Interviewer: The target is a nucleotidyltransferase family protein from Candidatus Sumerlaeia: MIDLYEELANVAAQLDAAGIPYALVGGLAYSMWVEARATEDIDLLILPDSWPGIPALLAPLGFQELTSPLEFKALRINRLTKIQDGDALVLDFLLAEEEFADAVHQSIPLPYKDRVFRVAPVDTIIELKKRRMSAKDENDIAGLRKAKEGGNPS

The starting design is a 64-residue minibinder: RKKYDLDKDEEEELKNAILKYYKNVSKMSEQDIKDFIEQAEKALKKKGFKKLLRIFRKLMKPFL

Predicted starting complex, target first:
């Protein structure tokens, strides 16, 4: 079975070693800001110019480009997939255009388990969820707002 | 054993068909994607291909 944490750690290490800025978004980012939740994929915000080198960089870790670039709710997504003995891991790279490019550079180092990852600012994660707006996203936005407020002394 | 070979061939054939559809998912309508998920899950459950079903569900996560 694929270990999500170890895969995230390995991917982050390769991006860091290559000098590629990233900001973790999605369910793992929610877990790091708000509370642990069962999450089965990795979502990363990157600058569009960073993409061309990433497939070759991550191929030794077993990631493959098995689908064409996606567009979902006006977000461009380039997907890598790892398939290993009855399991799969989806690694989505959200291409940060205009206002989201700043969020990549303003990613925040957060501890998670025994490592530190670059995580998107709370407002960025909220804005991304607003573009999708499922019922789950509405609940997540409420939790993220509480986490942002709870970071202030009160 | 020949039966084992045929079972593995059938599972691999289904896996390859799923991956072919998956490669082109960006060109499918939202309804076509939902129909594909429903049909593929039903077929995978009927055949008892639990590992392939797990892979398929993870590939289709953004569409579930």
């Amino acid at each position: 079975m694929i270990d999500l944490y170890e895969e995230l750690a390995n991917v982050a290490a390769q991006l860091d070693a290559a000098g590629i800025p990233y900001a973790l978004v999605g369910g793992l980012a929610y877990s790091m800001w708000v509370e642990a939740r069962a999450t089965e994929d990795i979502d990363l915000l990157i600058l569009p110019d960073s993409w061309p080198g990433i497939p070759a960089l991550l191929a030794p870790l077993g990631f493959q480009e098995l689908t064409s670039p996606l567009e979902f709710k006006a977000l461009r997504i380039n997907r890598l997939t790892k398939i290993q003995d009855g399991d799969a891991l989806v690694l989505d790279f959200l291409l940060a255009e205009e206002e989201f490019a700043d969020a990549v550079h303003q990613s925040i180092p957060l501890p998670y388990k025994d490592r530190v990852f670059r995580v998107a600012p709370v407002d960025t994660i909220i804005e991304l969820k607003k573009r999708r707006m499922s019922a789950k996203d509405e609940n997540d936005i409420a939790g993220l707002r509480k986490a942002k407020e709870g970071g202030n002394p009160s | 054993r020949k039966k084992y070979d045929l079972d593995k061939d059938e599972e691999e054939e289904l896996k390859n068909a799923i991956l072919k559809y998956y490669k082109n998912v960006s060109k499918m309508s939202e309804q076509d994607i939902k129909d594909f998920i429903e049909q593929a899950e039903k077929a995978l459950k009927k055949k008892g291909f639990k590992k392939l079903l797990r892979i398929f569900r993870k590939l289709m996560k953004p569409f579930l």

Where do they meet?

Designer: Mostly along the target's strands and neighbouring loops. The binder's first helix lies against target Leu66, Thr67 and Leu70, and its third against target Ile83 and Gly86 through Ala88. Both reach target Arg79. Every structure and outcome here is a computed prediction rather than a measurement.

Interviewer: The first trial changes binder arginine 54 to asparagine and isoleucine 55 to valine, in the third helix. Arg54 touches target Met1 and forms a salt bridge with target Asp87, while Ile55 rests on target Ile83, Gly86 and Asp87. What happens?

Designer: The pair is expected to make little difference, so the start remains the running best. Asn54 hydrogen-bonds to the backbone of target Gly86, Val55 keeps isoleucine's partners, and binder Leu59 loses its backbone hydrogen bond to target Arg79. Gains and losses may cancel.

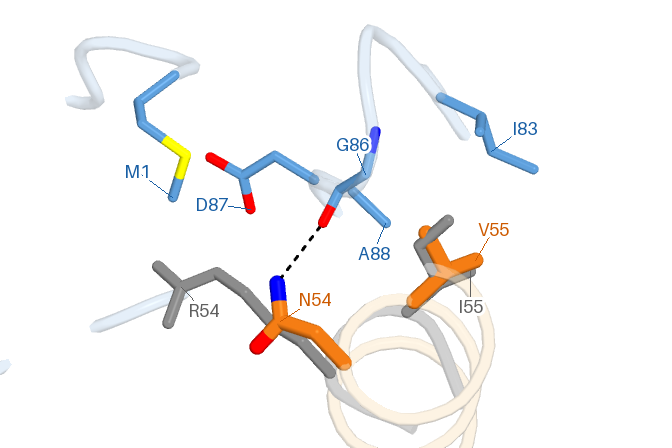
Arginine 54 to asparagine and isoleucine 55 to valine, with old side chains gray, new ones orange, and target residues including Ile83, Gly86 and Asp87 blue. The close-ups each come from a single predicted structure, whose polar contacts are dashed; the description keeps to bonds found in a majority of the models.

Interviewer: In the first helix, binder Tyr22 lies against target Leu66 and Thr67, with a backbone hydrogen bond to the latter and another hydrogen bond to target Arg79. What about tyrosine 22 to phenylalanine?

Designer: That is expected to hurt. The binder can no longer be placed reliably. Only a hydroxyl is removed, which suggests that the bond to target Arg79 matters.

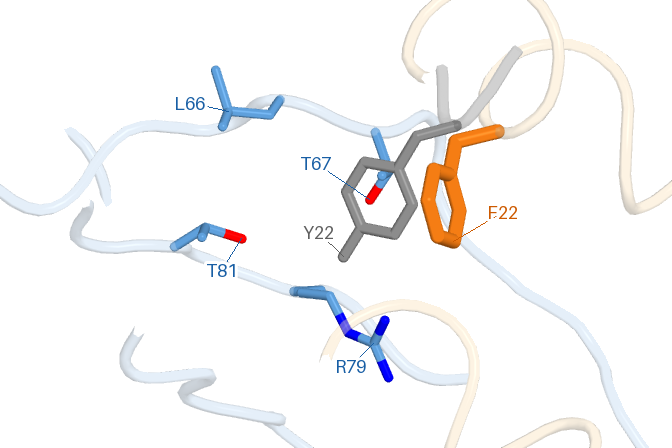
Tyrosine 22 to phenylalanine, beside target Leu66, Thr67 and Arg79.

Interviewer: And lysine 51 to tyrosine, where the binder's third helix touches target Gly86?

Designer: It is expected to hurt, leaving the binding position uncertain. A flexible, positive lysine may suit this acidic target loop better than a bulky ring does.

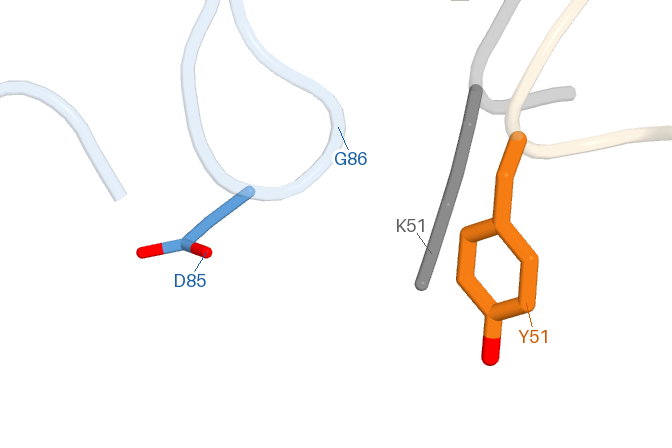
Lysine 51 to tyrosine, near target Asp85 and Gly86.

Interviewer: Further along that helix, Lys58 forms a salt bridge with target Asp87 and leans on target Ala88. How does lysine 58 to isoleucine fare?

Designer: This mutation is also expected to hurt. No dependable complex emerges, plausibly because isoleucine has neither the charge nor the reach to pair with the aspartate.

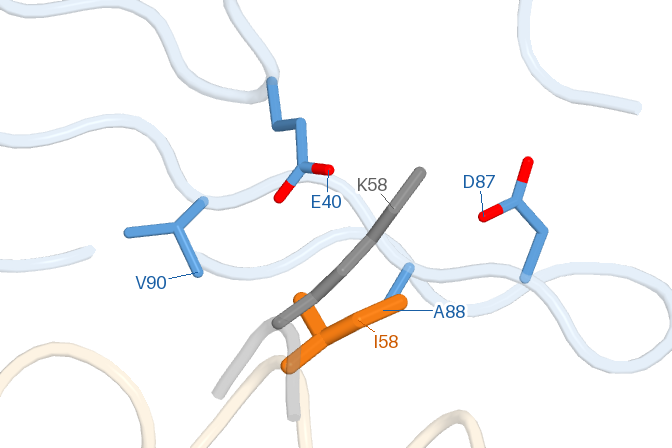
Lysine 58 to isoleucine, with target Glu40, Asp87 and Ala88.

Interviewer: Near that helix's end, Pro62 sits against target Arg79. What does proline 62 to leucine do?

Designer: It is expected to help, and becomes the running best. Leu62 meets target Phe72, while new hydrogen bonds join binder Ser26 to target Ser68 and binder Lys58 to the backbone of target Ala88. A longer hydrophobic side chain probably suits the aromatic ring, and removing proline may relax the helix.

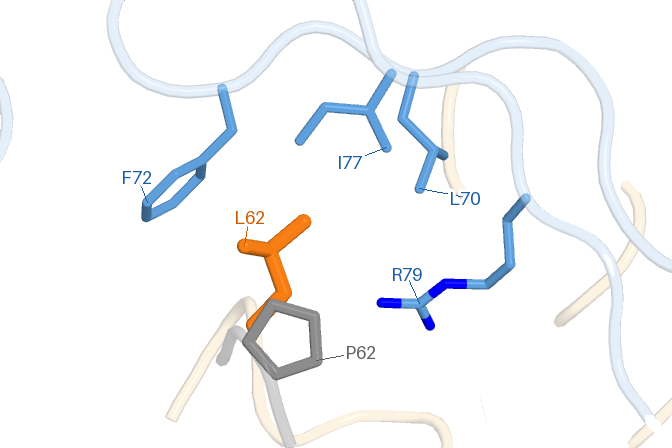
Proline 62 to leucine, among target Leu70, Phe72, Ile77 and Arg79.

Interviewer: With that leucine against target Phe72, what about leucine 62 to phenylalanine?

Designer: The swap is expected to hurt, so leucine stays. The ring reaches target Leu70 and Ile77 as well as Phe72. Wider contact doesn't explain the setback, though the rigid ring may fit less comfortably.

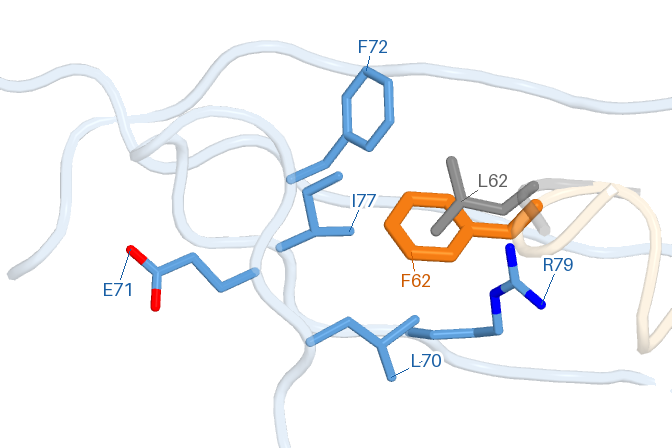
Leucine 62 to phenylalanine, facing target Leu70, Phe72 and Ile77.

Interviewer: The next trial changes glutamate 10 to aspartate, in a binder loop, and lysine 42 to aspartate, in the second helix. Neither original residue has a steady target partner. What follows?

Designer: Together they are expected to help greatly, and both are carried forward. Neither aspartate steadily touches the target. However, binder Lys23 gains backbone hydrogen bonding with target Ser68, and binder Ser26 bonds to the backbone of target Pro69, while binder Lys58 loses a contact with target Glu40. The helices may settle differently, but neither mutation can be credited alone.

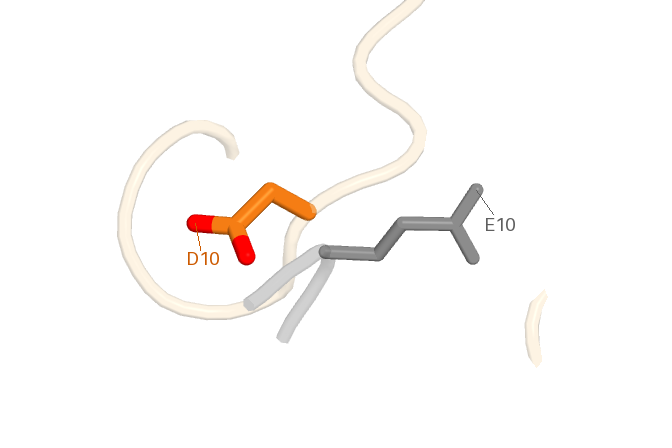
Glutamate 10 to aspartate, with no target residue close enough to draw.

Interviewer: What about serine 29 to threonine with leucine 64 to glutamine? Both sit in binder loops without lasting target contact.

Designer: They are expected to hurt badly. The new residues find no steady partners either, but the binder shifts and its Ser26 loses the bond to target Pro69. The effect seems indirect.

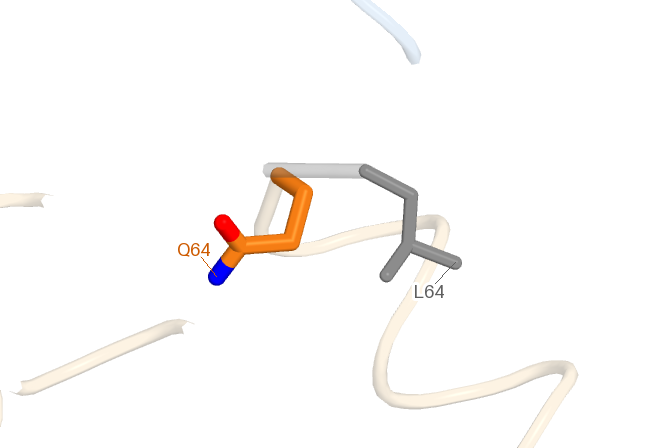
Leucine 64 to glutamine, with the old binder laid onto the new pose and no target residue nearby.

Interviewer: Binder Val25 grazes target Thr67 and Leu70, and binder Lys61 just reaches target Asp41. How about valine 25 to isoleucine with lysine 61 to proline?

Designer: This pair is expected to hurt considerably. Ile25 keeps the same light contacts, and Pro61 has no steady ones. Binder Phe63 settles onto target Leu70, but binder Lys58 loses its bond to target Ala88. Proline may distort the third helix, although its effect isn't isolated.

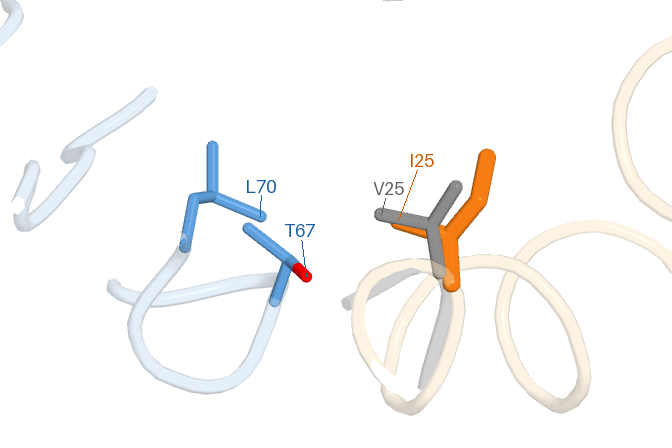
Valine 25 to isoleucine, beside target Thr67 and Leu70.

Interviewer: Binder Lys58 engages target Asp87 and Ala88, and binder Leu62 meets target Phe72. What comes of lysine 58 to phenylalanine with leucine 62 to alanine?

Designer: The combination is expected to hurt severely, and yields no trustworthy placement. It removes a positive charge and shortens a hydrophobic side chain, and either could be responsible.

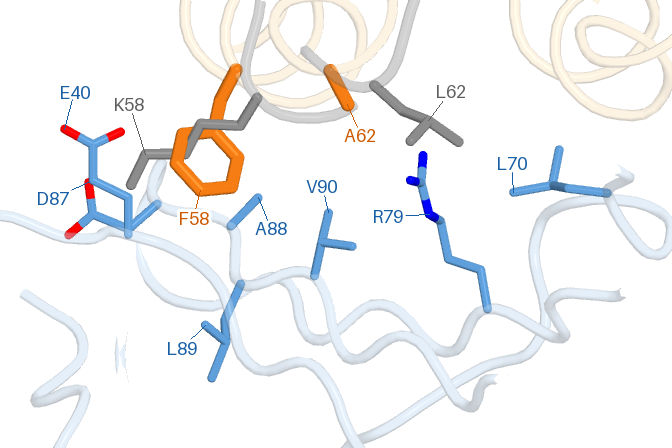
Lysine 58 to phenylalanine and leucine 62 to alanine, with target Leu70, Arg79, Asp87 and Ala88.

Interviewer: And glutamate 13 to aspartate, at a first-helix position with no regular target contact?

Designer: That is expected to be neutral, and isn't kept. Asp13 also lacks a steady partner and preserves the charge, so presumably little changes.

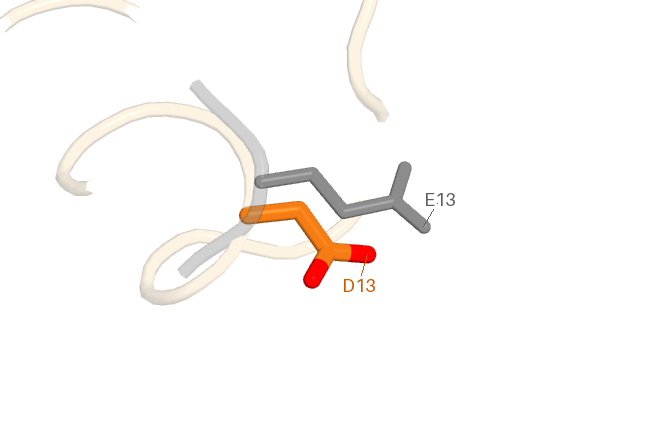
Glutamate 13 to aspartate, with no target residue in range.

Interviewer: Next come lysine 58 to methionine and phenylalanine 63 to leucine. The lysine bonds to target Asp87 and Ala88, while the phenylalanine only brushes target Leu70. What is predicted?

Designer: They are expected to hurt a great deal. Met58 rests against target Glu40 and Ala88, Leu63 against target Leu70, and binder Lys61 gains a backbone hydrogen bond to target Arg79. These gains may not repay the lost salt bridge, which would agree with the isoleucine result at 58, though Leu63 could contribute.

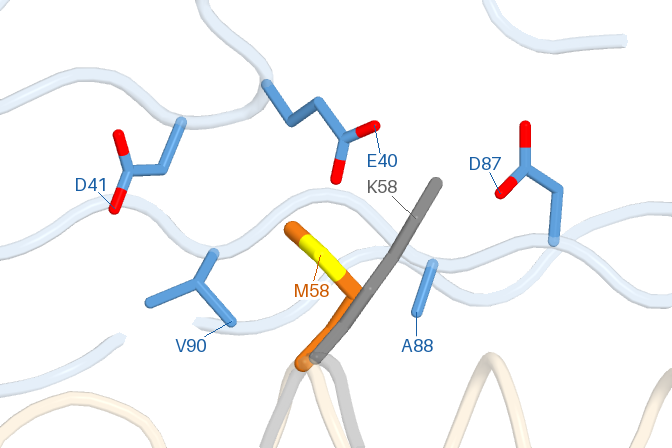
Lysine 58 to methionine, near target Glu40, Asp87 and Ala88.

Interviewer: Back at the binder's contact with target Gly86, what does lysine 51 to glutamate do?

Designer: Reversing the charge is expected to hurt sharply. No reliable arrangement is found, perhaps because the target's acidic loop repels glutamate. Like tyrosine here, it removes a positive charge.

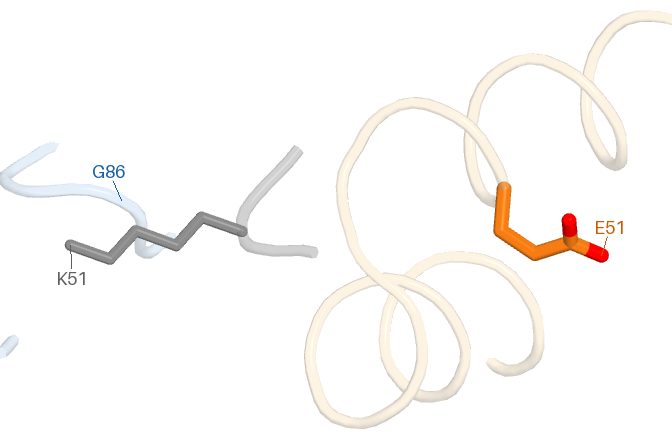
Lysine 51 to glutamate near target Gly86, with the variant laid onto the earlier design's pose.

Interviewer: What about leucine 64 to glutamine alone, given that this terminal binder residue has no steady target partner?

Designer: Even alone, it is expected to hurt badly, and the binder's placement becomes uncertain. It could therefore account for the earlier result with Thr29. Target contacts don't explain this, but the leucine might support the binder's own fold.

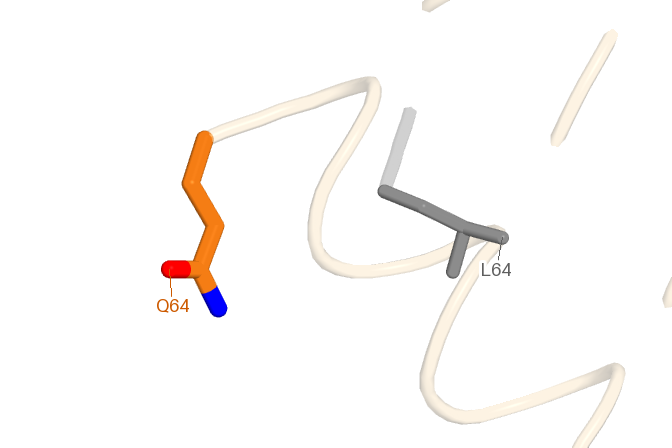
Leucine 64 to glutamine, with the variant laid onto the earlier design's pose and no target residue nearby.

Interviewer: How does tyrosine 22 to isoleucine fare, where the tyrosine meets target Leu66, Thr67 and Arg79?

Designer: It is expected to hurt. Ile22 merely skims target Thr67, and hydrogen bonds vanish between binder Lys23 and target Thr67 and between binder Ser26 and target Ser68. Taken with the phenylalanine result, this suggests the site favors a ring that carries a hydroxyl toward target Arg79.

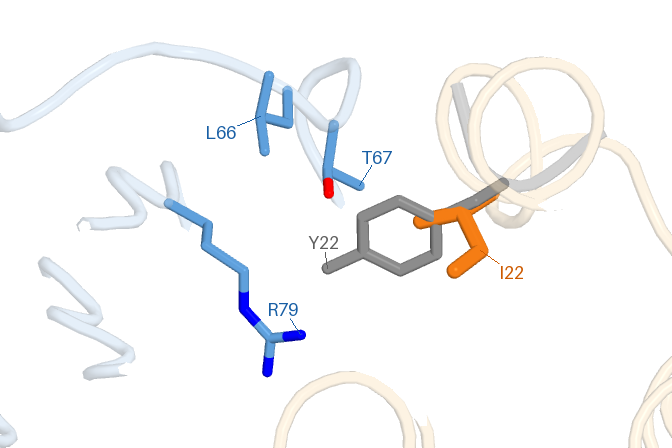
Tyrosine 22 to isoleucine, beside target Leu66, Thr67 and Arg79.

Interviewer: Binder Leu59 has a backbone hydrogen bond to target Arg79, and binder Lys61 lightly touches target Asp41. What about leucine 59 to phenylalanine with lysine 61 to glutamate?

Designer: These are expected to hurt substantially. Phe59 keeps the bond and meets target Leu66, Thr81 and Val90. Binder Leu62 reaches target Ile77, but binder Ile55 leaves target Ile83, and Glu61 puts a negative charge beside target Asp41. Repulsion, displacement by the ring, or both may be to blame.

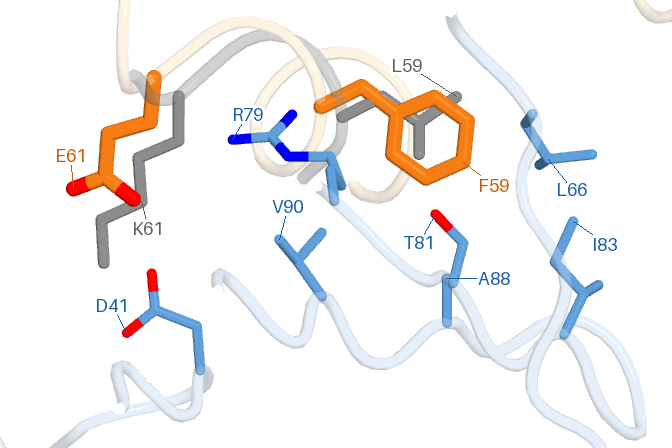
Leucine 59 to phenylalanine and lysine 61 to glutamate, with target Asp41, Leu66, Arg79, Thr81 and Val90.

Interviewer: And leucine 59 to proline with leucine 62 to methionine? Those leucines contact target Arg79 and Phe72, respectively.

Designer: That trial is expected to hurt heavily, with no convincing complex. Proline lacks the backbone hydrogen a helix relies on, making it the likelier cause, but methionine isn't tested separately.

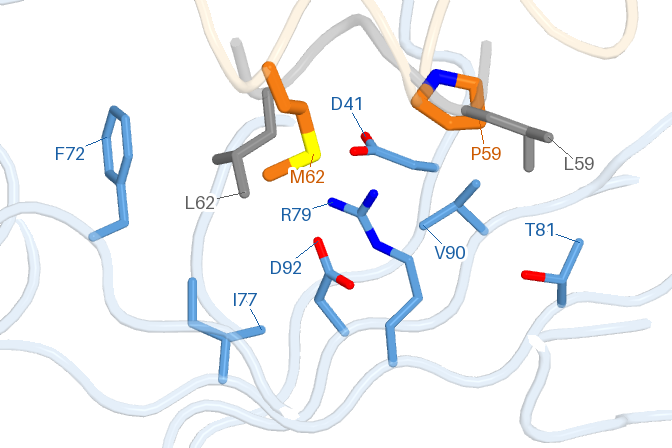
Leucine 59 to proline and leucine 62 to methionine, near target Phe72, Ile77 and Arg79.

Interviewer: Binder Arg54 still forms its salt bridge with target Asp87. What does arginine 54 to leucine do?

Designer: It is expected neither to help nor to hurt, so arginine stays. Leu54 has no steady target contact, which suggests this salt bridge is dispensable.

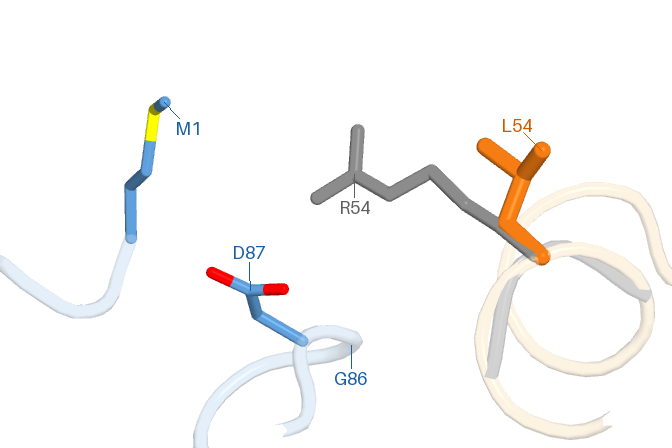
Arginine 54 to leucine, with target Met1, Gly86 and Asp87.

Interviewer: Which design comes out best overall?

Designer: The one combining proline 62 to leucine, glutamate 10 to aspartate and lysine 42 to aspartate. It is predicted to be far better than the start, with a confidently modelled interface: RKKYDLDKDDEEELKNAILKYYKNVSKMSEQDIKDFIEQAEDALKKKGFKKLLRIFRKLMKLFL

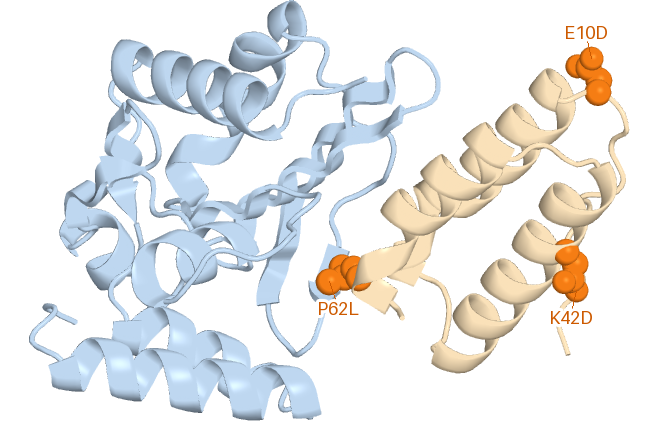
The whole final complex, with the target pale blue, the binder pale orange and side chains that differ from the start as orange spheres.

Interviewer: What does this target want from a binder?

Designer: In the binder's first helix, the predictions favor tyrosine at 22, covering target Leu66 and Thr67 and bonding to target Arg79. Beside it, the backbone of Lys23 and the small, polar Ser26 hydrogen-bond along target Thr67 through Pro69.

In the third helix, they favor lysines at 51 and 58 by the target's acidic loop, a branched hydrophobic residue at 55 against target Ile83, and leucine at 62 against target Phe72. Binder Leu59 contributes a backbone hydrogen bond, while position 54 appears tolerant. Away from the interface, they favor the aspartate pair at binder positions 10 and 42, and keeping Leu64.

They argue against replacing binder Tyr22, Lys51 or Lys58, or enlarging Leu62 to phenylalanine. Less certainly, since the evidence comes from paired mutations, they also disfavor proline at binder position 59 or 61 and a negative charge beside target Asp41.